Interviewer: A tryptophan sits on a strand of our target, a bacterial PadR family transcriptional regulator, beside a run of arginines.

The target: MEGDLLKGHLDAIVLAALAGEAAHGYAVIEAIRRRSGGVFNLPEGTVYPALHRLEKAGAVNSDWTTAPSGRRRRVYTLTPQGRAALDRHRDVWRAFAEAVERVMADAGDGGGNGGGVADQPPPAAGAP

The starting minibinder: MSPLETIKIGFKRIKDPREFAAFAIETVAKHGDKMDEEEIEQVVNLLKEKGLGPEEFHEIADELFEAWSKAQ

Here is the predicted structure of the unmutated complex.
């Protein structure tokens, strides 16, 4: 079930982890886990390919740095394109979530929020 | 034999984690153009299973990912 809930949102969640500061891949994984309250405990095999896709799309940059060990590691940064993509995703998700909550709150005697109305599903990466 | 199958055989044969990592990176550098995202995900998982410490694993994963990206 966790994988199904994440579908279409993985790239945006990775971008969000980079929005505050540049990070190496381990820090991205830990930021997602921490900020989600442990709901997203993503494996490296999921996060590294997402970083690759985002870099190829111009949403993320990376540079080699020297780790304290003396070995190389990549530090990933959010680009302006990536920020814009993240912001667009958040806007669409907010509108969708607000619409869903309005319907569910009406079932509970009309205690709904005052958010915008969107009847479409959450966006997926590469949505049709 | 696919590059992923080659790497899986290497995983079983090569006991030393760093030797396996070098083998995997070399295989991806040479044949990664034949590997899709799901296959590279499996290679990353094999690297993690080899028992490298977290810092070294992520540094090696970065090298693997660069090799794959360049092969594309």
């Amino acid at each position: 079930m966790e994988g199904d809930l994440l579908k279409g949102h993985l790239d945006a969640i990775v971008l969000a982890a980079l929005a505050g500061e540049a990070a190496h891949g381990y820090a991205v994984i830990e930021a997602i886990r921490r900020r989600s309250g442990g709901v997203f405990n993503l494996p490296e095999g999921t996060v590294y390919p997402a970083l690759h896709r985002l870099e190829k799309a111009g949403a993320v940059n990376s540079d080699w740095t020297t780790a304290p060990s003396g070995r190389r590691r990549r530090v990933y940064t959010l680009t302006p394109q990536g920020r814009a993509a993240l912001d667009r995703h958040r806007d669409v998700w907010r509108a969708f979530a607000e619409a869903v909550e309005r319907v569910m709150a009406d079932a509970g005697d009309g205690g709904g929020n005052g958010g915008g109305v969107a009847d479409q599903p959450p966006p997926a990466a590469g949505a049709p | 034999m696919s590059p992923l199958e080659t790497i899986k055989i290497g995983f079983k044969r090569i006991k030393d984690p760093r030797e396996f990592a070098a083998f995997a990176i070399e295989t991806v550098a040479k044949h990664g153009d034949k590997m899709d995202e799901e296959e590279i995900e499996q290679v990353v998982n094999l690297l993690k299973e080899k028992g490298l410490g977290p810092e070294e694993f992520h540094e090696i994963a970065d090298e693997l990912f660069e090799a794959w990206s360049k092969a594309q």

How should we read its mutants?

Designer: As a ranked series. Every structure and binding effect here is predicted by computation, not measured. Swaps are always in the binder, and the partners they touch belong to the target.

Interviewer: Take Glu59→Tyr + Glu66→Asp. Glu59 bonds to target Ser69 and Arg71, while Glu66 rests on Trp64.

Designer: The modelled interface improves greatly, and both swaps carry forward. Tyr59 lies along target Arg71, Arg72 and Arg73, while Asp66 keeps Trp64 and adds salt bridges to Arg72 and Arg74. Either swap could be responsible.

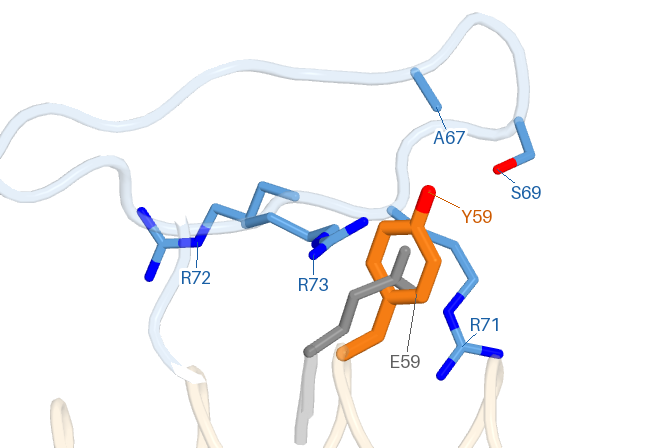
Glu59→Tyr near target Arg71, Arg72 and Arg73, with the old side chain gray, the new orange and the target's residues blue. Throughout, dashed lines are the polar contacts of just the one model drawn; some don't hold up in repeat predictions, and the text doesn't count them.

Interviewer: What about His58→Tyr + Tyr59→Phe? His58 touches target Tyr26, and Tyr59 lines the arginines.

Designer: It scores far below the best design so far. Tyr58 hydrogen-bonds to target Glu44, but Phe59 keeps only Arg72. Extra bulk at 58 or the missing hydroxyl at 59 may explain it.

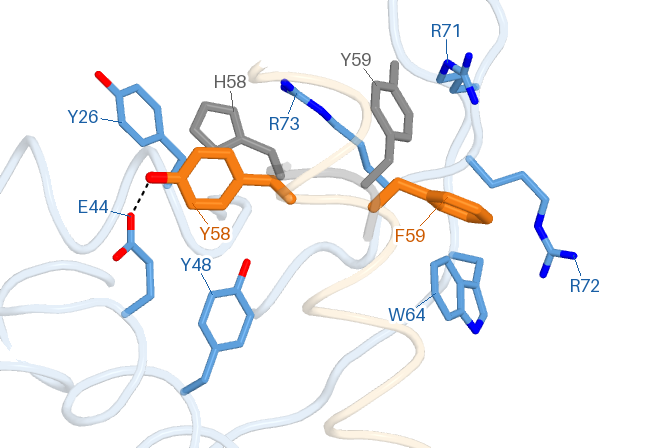
His58→Tyr + Tyr59→Phe with target Tyr26, Glu44 and Arg72.

Interviewer: And Glu37→Leu + Val44→Thr + Phe65→Trp? Glu37 pairs with target Arg53, Val44 meets Glu44 and Gly45, and Phe65 covers Tyr48 and Pro49.

Designer: This mutant underperforms badly in silico. Leu37 loses the salt bridge, Thr44 leaves Gly45, and Trp65 spreads onto it. Lost charge pairing and crowding are both plausible causes.

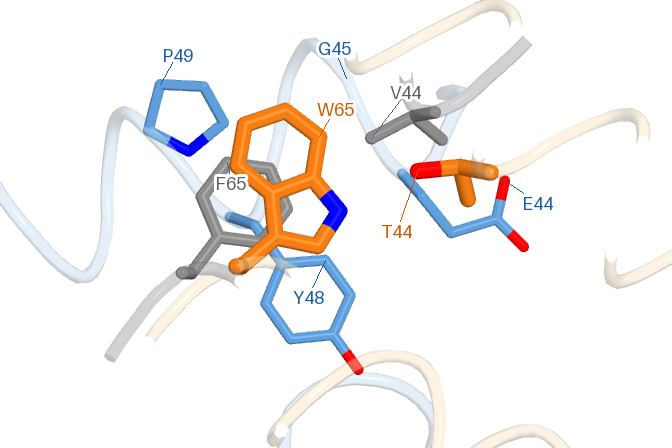
Val44→Thr + Phe65→Trp beside target Glu44, Gly45, Tyr48 and Pro49.

Interviewer: Consider Phe65→Tyr + Ser69→Ala. Phe65 has those same partners, and binder Ser69 hydrogen-bonds to target His52.

Designer: The predicted effect is strongly negative. Tyr65 retains its neighbors, while Ala69 hardly reaches His52. Losing that bond, or burying a hydroxyl at 65, may be costly.

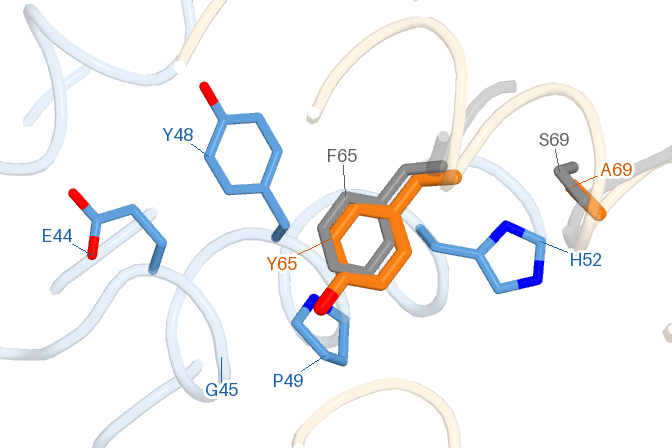
Phe65→Tyr + Ser69→Ala near target Tyr48, Pro49 and His52.

Interviewer: How does Tyr59→Glu + Glu63→Asp + Phe65→Met fare? Tyr59 lines the arginines, Glu63 contacts target Trp64 and Arg72, and Phe65 covers Tyr48 and Pro49.

Designer: It scores far above the best design so far and replaces it. Glu59 pairs with target Arg71 and Arg72 and bonds to the latter's backbone, Asp63 keeps its partners, and Met65 also reaches His52. Charge matching and methionine's flexibility may both help.

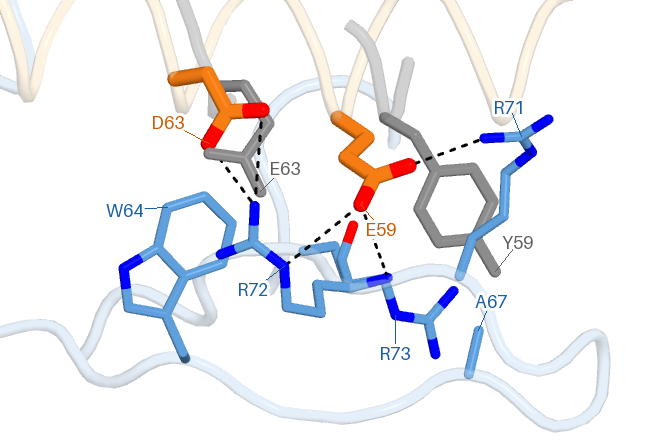
Tyr59→Glu + Glu63→Asp with target Trp64, Arg71 and Arg72.

Interviewer: Then His58→Tyr + Asp62→Ser? His58 now sits among target Tyr26, Glu44 and Tyr48, hydrogen-bonding to Tyr48. Asp62 bonds to Tyr76 and the Arg74 backbone.

Designer: The modelled interface deteriorates sharply. The binder cannot be placed reliably, so there are no new contacts to interpret.

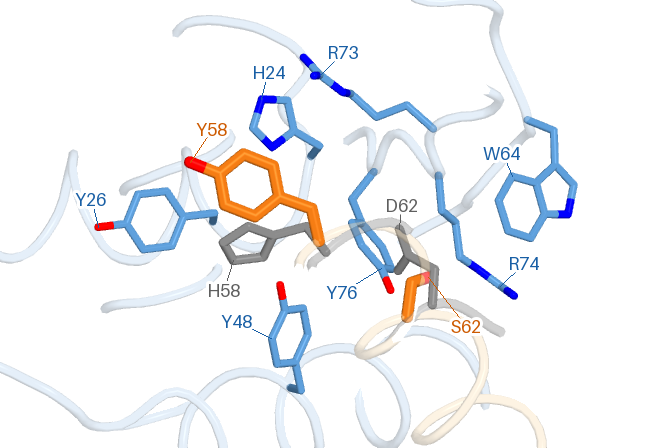
His58→Tyr + Asp62→Ser with target Tyr26, Tyr48, Arg74 and Tyr76.

Interviewer: What of Glu41→Asp + Glu59→Asp? Glu41 touches target Gly45 and Pro49, and Glu59 holds Arg71 and Arg72.

Designer: It underperforms heavily in silico. Asp41 keeps only Gly45, and Asp59 only Arg71. The charges are unchanged, so reach probably matters.

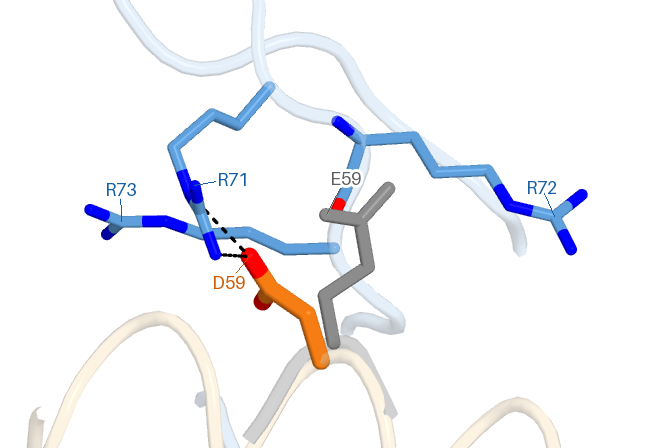
Glu59→Asp beside target Arg71, Arg72 and Arg73.

Interviewer: And His58→Lys + Ser69→His? His58 bonds to target Tyr48, while binder Ser69 now just grazes His52.

Designer: The predicted effect is very negative, and no dependable binding geometry emerges. Lysine may be a poor substitute for the histidine ring, but contacts cannot settle that.

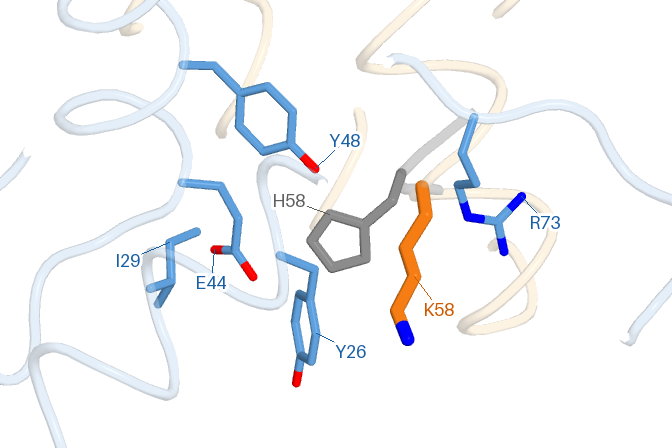
His58→Lys among target Tyr26, Glu44 and Tyr48.

Interviewer: Take Asp63→Leu + Met65→Ala. Asp63 meets target Trp64 and Arg72, and Met65 spans Tyr48, Pro49 and His52.

Designer: It scores about level, so neither swap is kept. Leu63 retains Trp64 without the salt bridge, and Ala65 loses Pro49. Binder Ile40 now touches that proline, perhaps compensating.

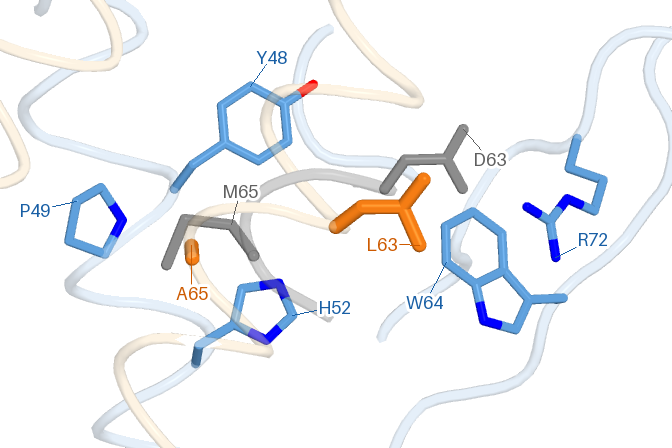
Asp63→Leu + Met65→Ala near target Tyr48, Pro49, His52 and Trp64.

Interviewer: What about Val44→Tyr + Ala61→Leu? Val44 lies against target Glu44 and Gly45, and Ala61 against Tyr48.

Designer: The modelled interface deteriorates greatly. Binder Tyr44 adds target Tyr48 and Pro49, and Leu61 adds Glu44. The extra contact may amount to crowding against the target helix.

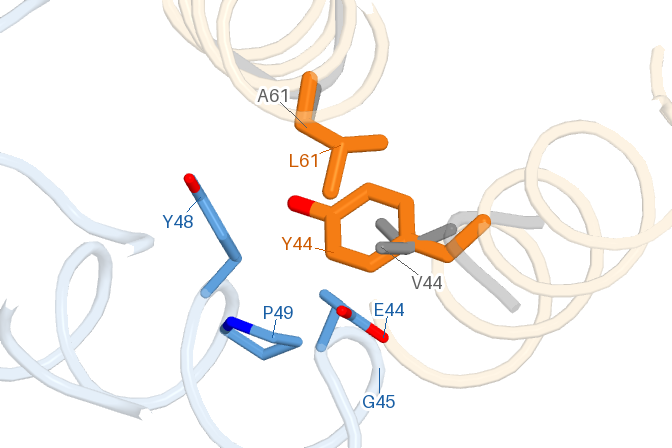
Val44→Tyr + Ala61→Leu with target Glu44, Gly45, Tyr48 and Pro49.

Interviewer: Now Glu37→Phe + Glu55→Val. Glu37 pairs with target Arg53, and binder Glu55 hydrogen-bonds to target Ser69.

Designer: This scores far below the best design so far. Phe37 leans on Pro49 and Arg53 without a complementary charge, and Val55 has no lasting partner. Either polar loss could matter.

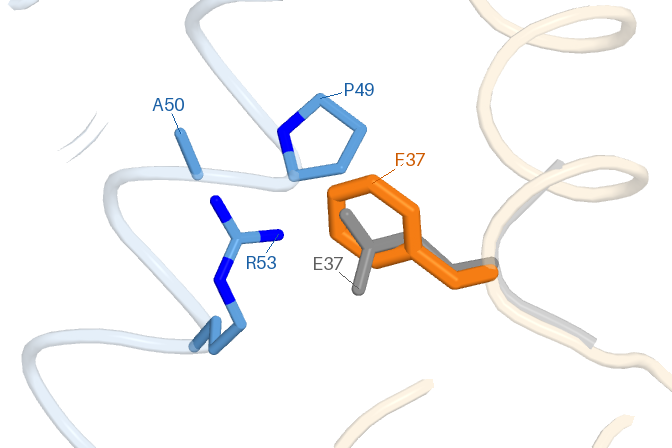
Glu37→Phe beside target Pro49 and Arg53.

Interviewer: And Lys48→Tyr + Asp62→Trp? Lys48 forms a salt bridge with target Glu44, and Asp62 bonds to Tyr76 and the Arg74 backbone.

Designer: In silico, it underperforms severely. The new tyrosine merely touches Glu44, and Trp62 meets Trp64, Arg74 and Tyr76 without hydrogen bonds. Aromatic packing apparently cannot replace the polar links.

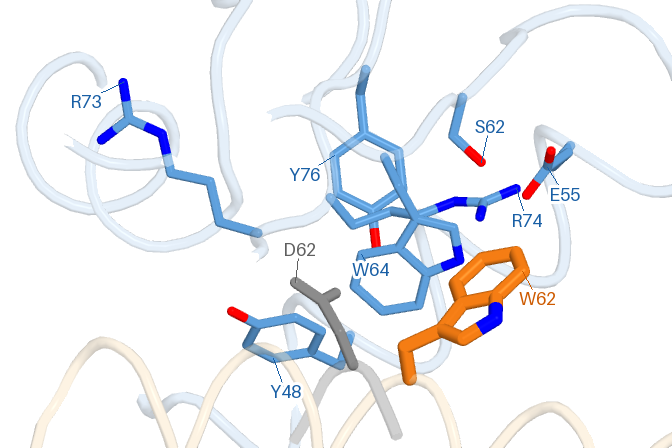
Asp62→Trp among target Trp64, Arg74 and Tyr76.

Interviewer: Consider Asn45→Ser + His58→Phe. Asn45 hydrogen-bonds to the target's Gly45 backbone, and His58 to Tyr48.

Designer: A large negative effect is predicted. Ser45 scarcely reaches Gly45, and Phe58 keeps histidine's neighbors but not its hydrogen bond. A ring alone may be insufficient, though Ser45 could share the blame.

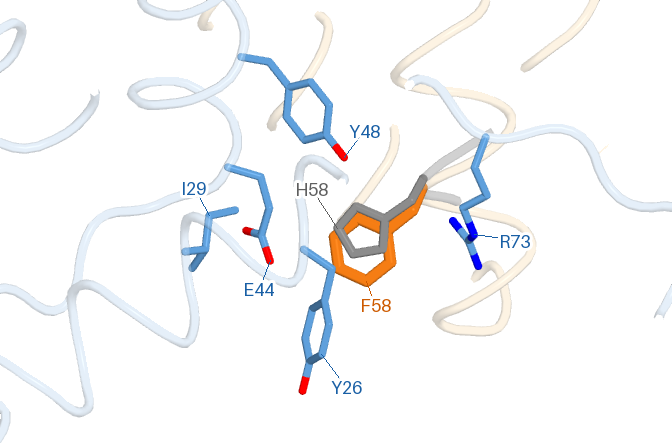
His58→Phe with target Tyr26, Glu44 and Tyr48.

Interviewer: What of Glu41→Gly + Asp63→Leu? Glu41 rests on target Gly45 and Pro49, while Asp63 touches Trp64 and pairs with Arg72.

Designer: It outperforms the best design so far in silico, and both swaps carry forward. Gly41 makes little contact, Leu63 lies on Trp64, and binder Ser69 regains its His52 bond. Leucine may suit the indole ring, and glycine may relieve crowding, but neither is isolated.

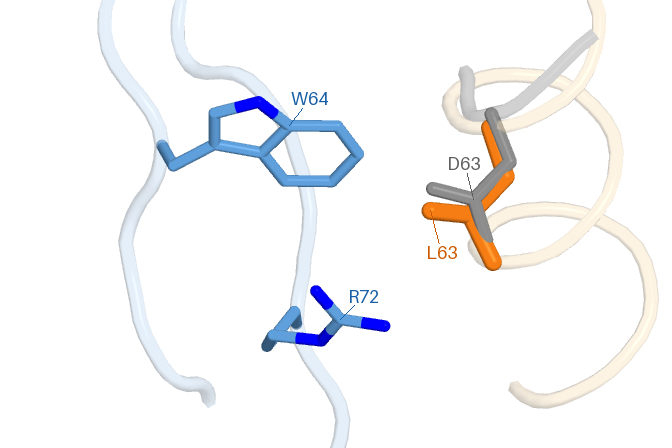
Asp63→Leu beside target Trp64 and Arg72.

Interviewer: Then Phe57→Val + Asp66→Leu? Phe57 touches target Glu44, and Asp66 pairs with Arg74.

Designer: The predicted effect is roughly neutral, and neither is kept. Val57 still meets Glu44, while Leu66 only brushes Trp64. That ring and salt bridge seem dispensable here.

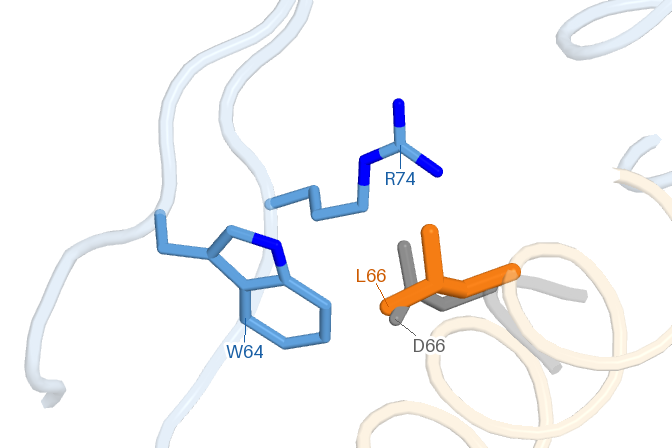
Asp66→Leu near target Trp64 and Arg74.

Interviewer: How about Glu59→Asp + Met65→Trp + Ser69→Met? Glu59 holds target Arg71 and Arg72, Met65 spans Tyr48, Pro49 and His52, and binder Ser69 bonds to His52.

Designer: The modelled interface deteriorates steeply. Asp59 trades Arg72 for Arg73, Trp65 loses His52, and Met69 touches it without bonding. This echoes earlier setbacks involving Asp59 or Trp65, though any swap might contribute.

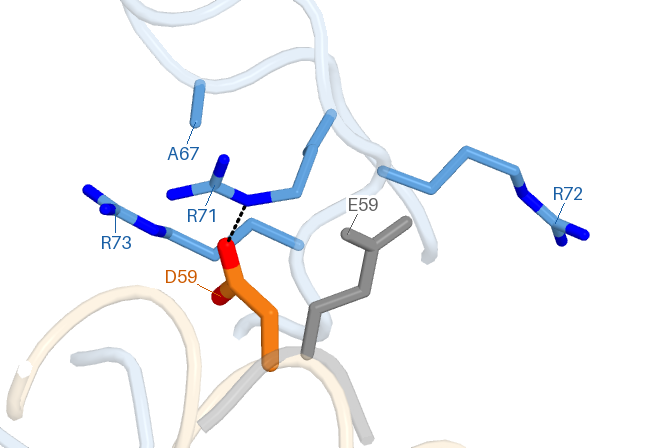
Glu59→Asp with target Arg71, Arg72 and Arg73.

Interviewer: And Ala61→Leu + Ser69→Asp? Ala61 touches target Tyr48, and binder Ser69 bonds to His52.

Designer: It scores about the same and is not kept. Asp69 retains the His52 bond and pairs with target Lys56, Leu61 adds Glu44, and binder His58 loses its Tyr48 bond. Gains and losses may cancel.

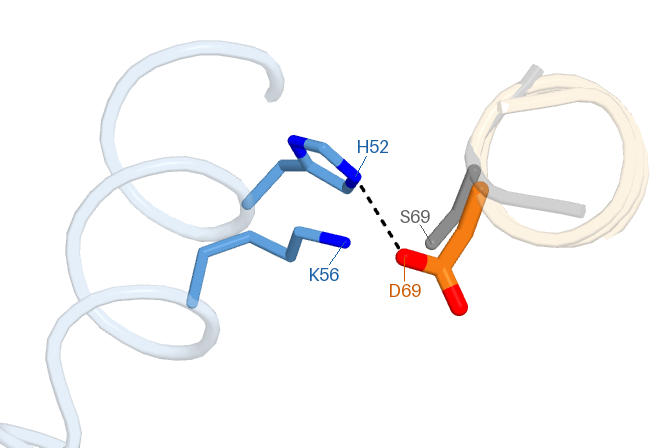
Ser69→Asp beside target His52 and Lys56.

Interviewer: Which design comes out best overall?

Designer: The one carrying Glu41→Gly + Glu63→Leu + Phe65→Met + Glu66→Asp relative to the start. It scores far above that start, with a confidently predicted interface.

Its sequence: MSPLETIKIGFKRIKDPREFAAFAIETVAKHGDKMDEEEIGQVVNLLKEKGLGPEEFHEIADLLMDAWSKAQ

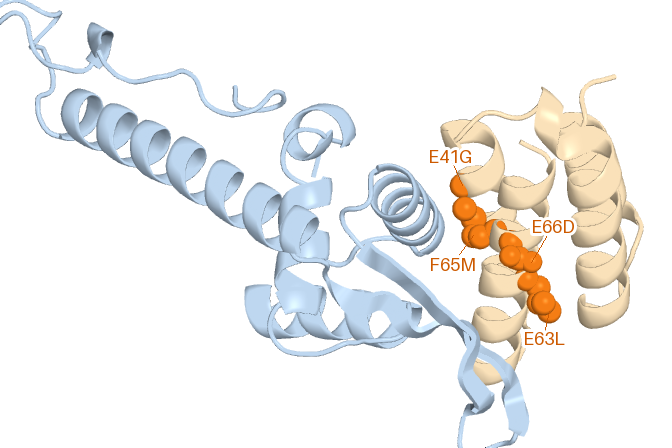
The final complex, with the target pale blue, the binder pale orange and side chains that differ from the start as orange spheres.

Interviewer: So what does this target want from a binder?

Designer: Swaps always come in groups here, so individual roles are inferred. The predictions favor a polar core on the binder's fourth helix: histidine at 58 bonding to target Tyr48, glutamate at 59 long enough for Arg71 and Arg72, and aspartate at 62 bonding to Tyr76 and the Arg74 backbone. On the third helix, they favor keeping Glu37 and Lys48 opposite target Arg53 and Glu44, with Asn45 reaching the Gly45 backbone.

Around these, they favor moderate packing, with leucine at 63 on target Trp64, methionine at 65 and valine at 44, plus a hydrogen-bonding side chain at 69 for target His52. Binder positions 41, 57 and 66 look more tolerant. They disfavor replacing His58 or Asp62, shortening Glu59, and putting tyrosine at 44 or tyrosine or tryptophan at 65.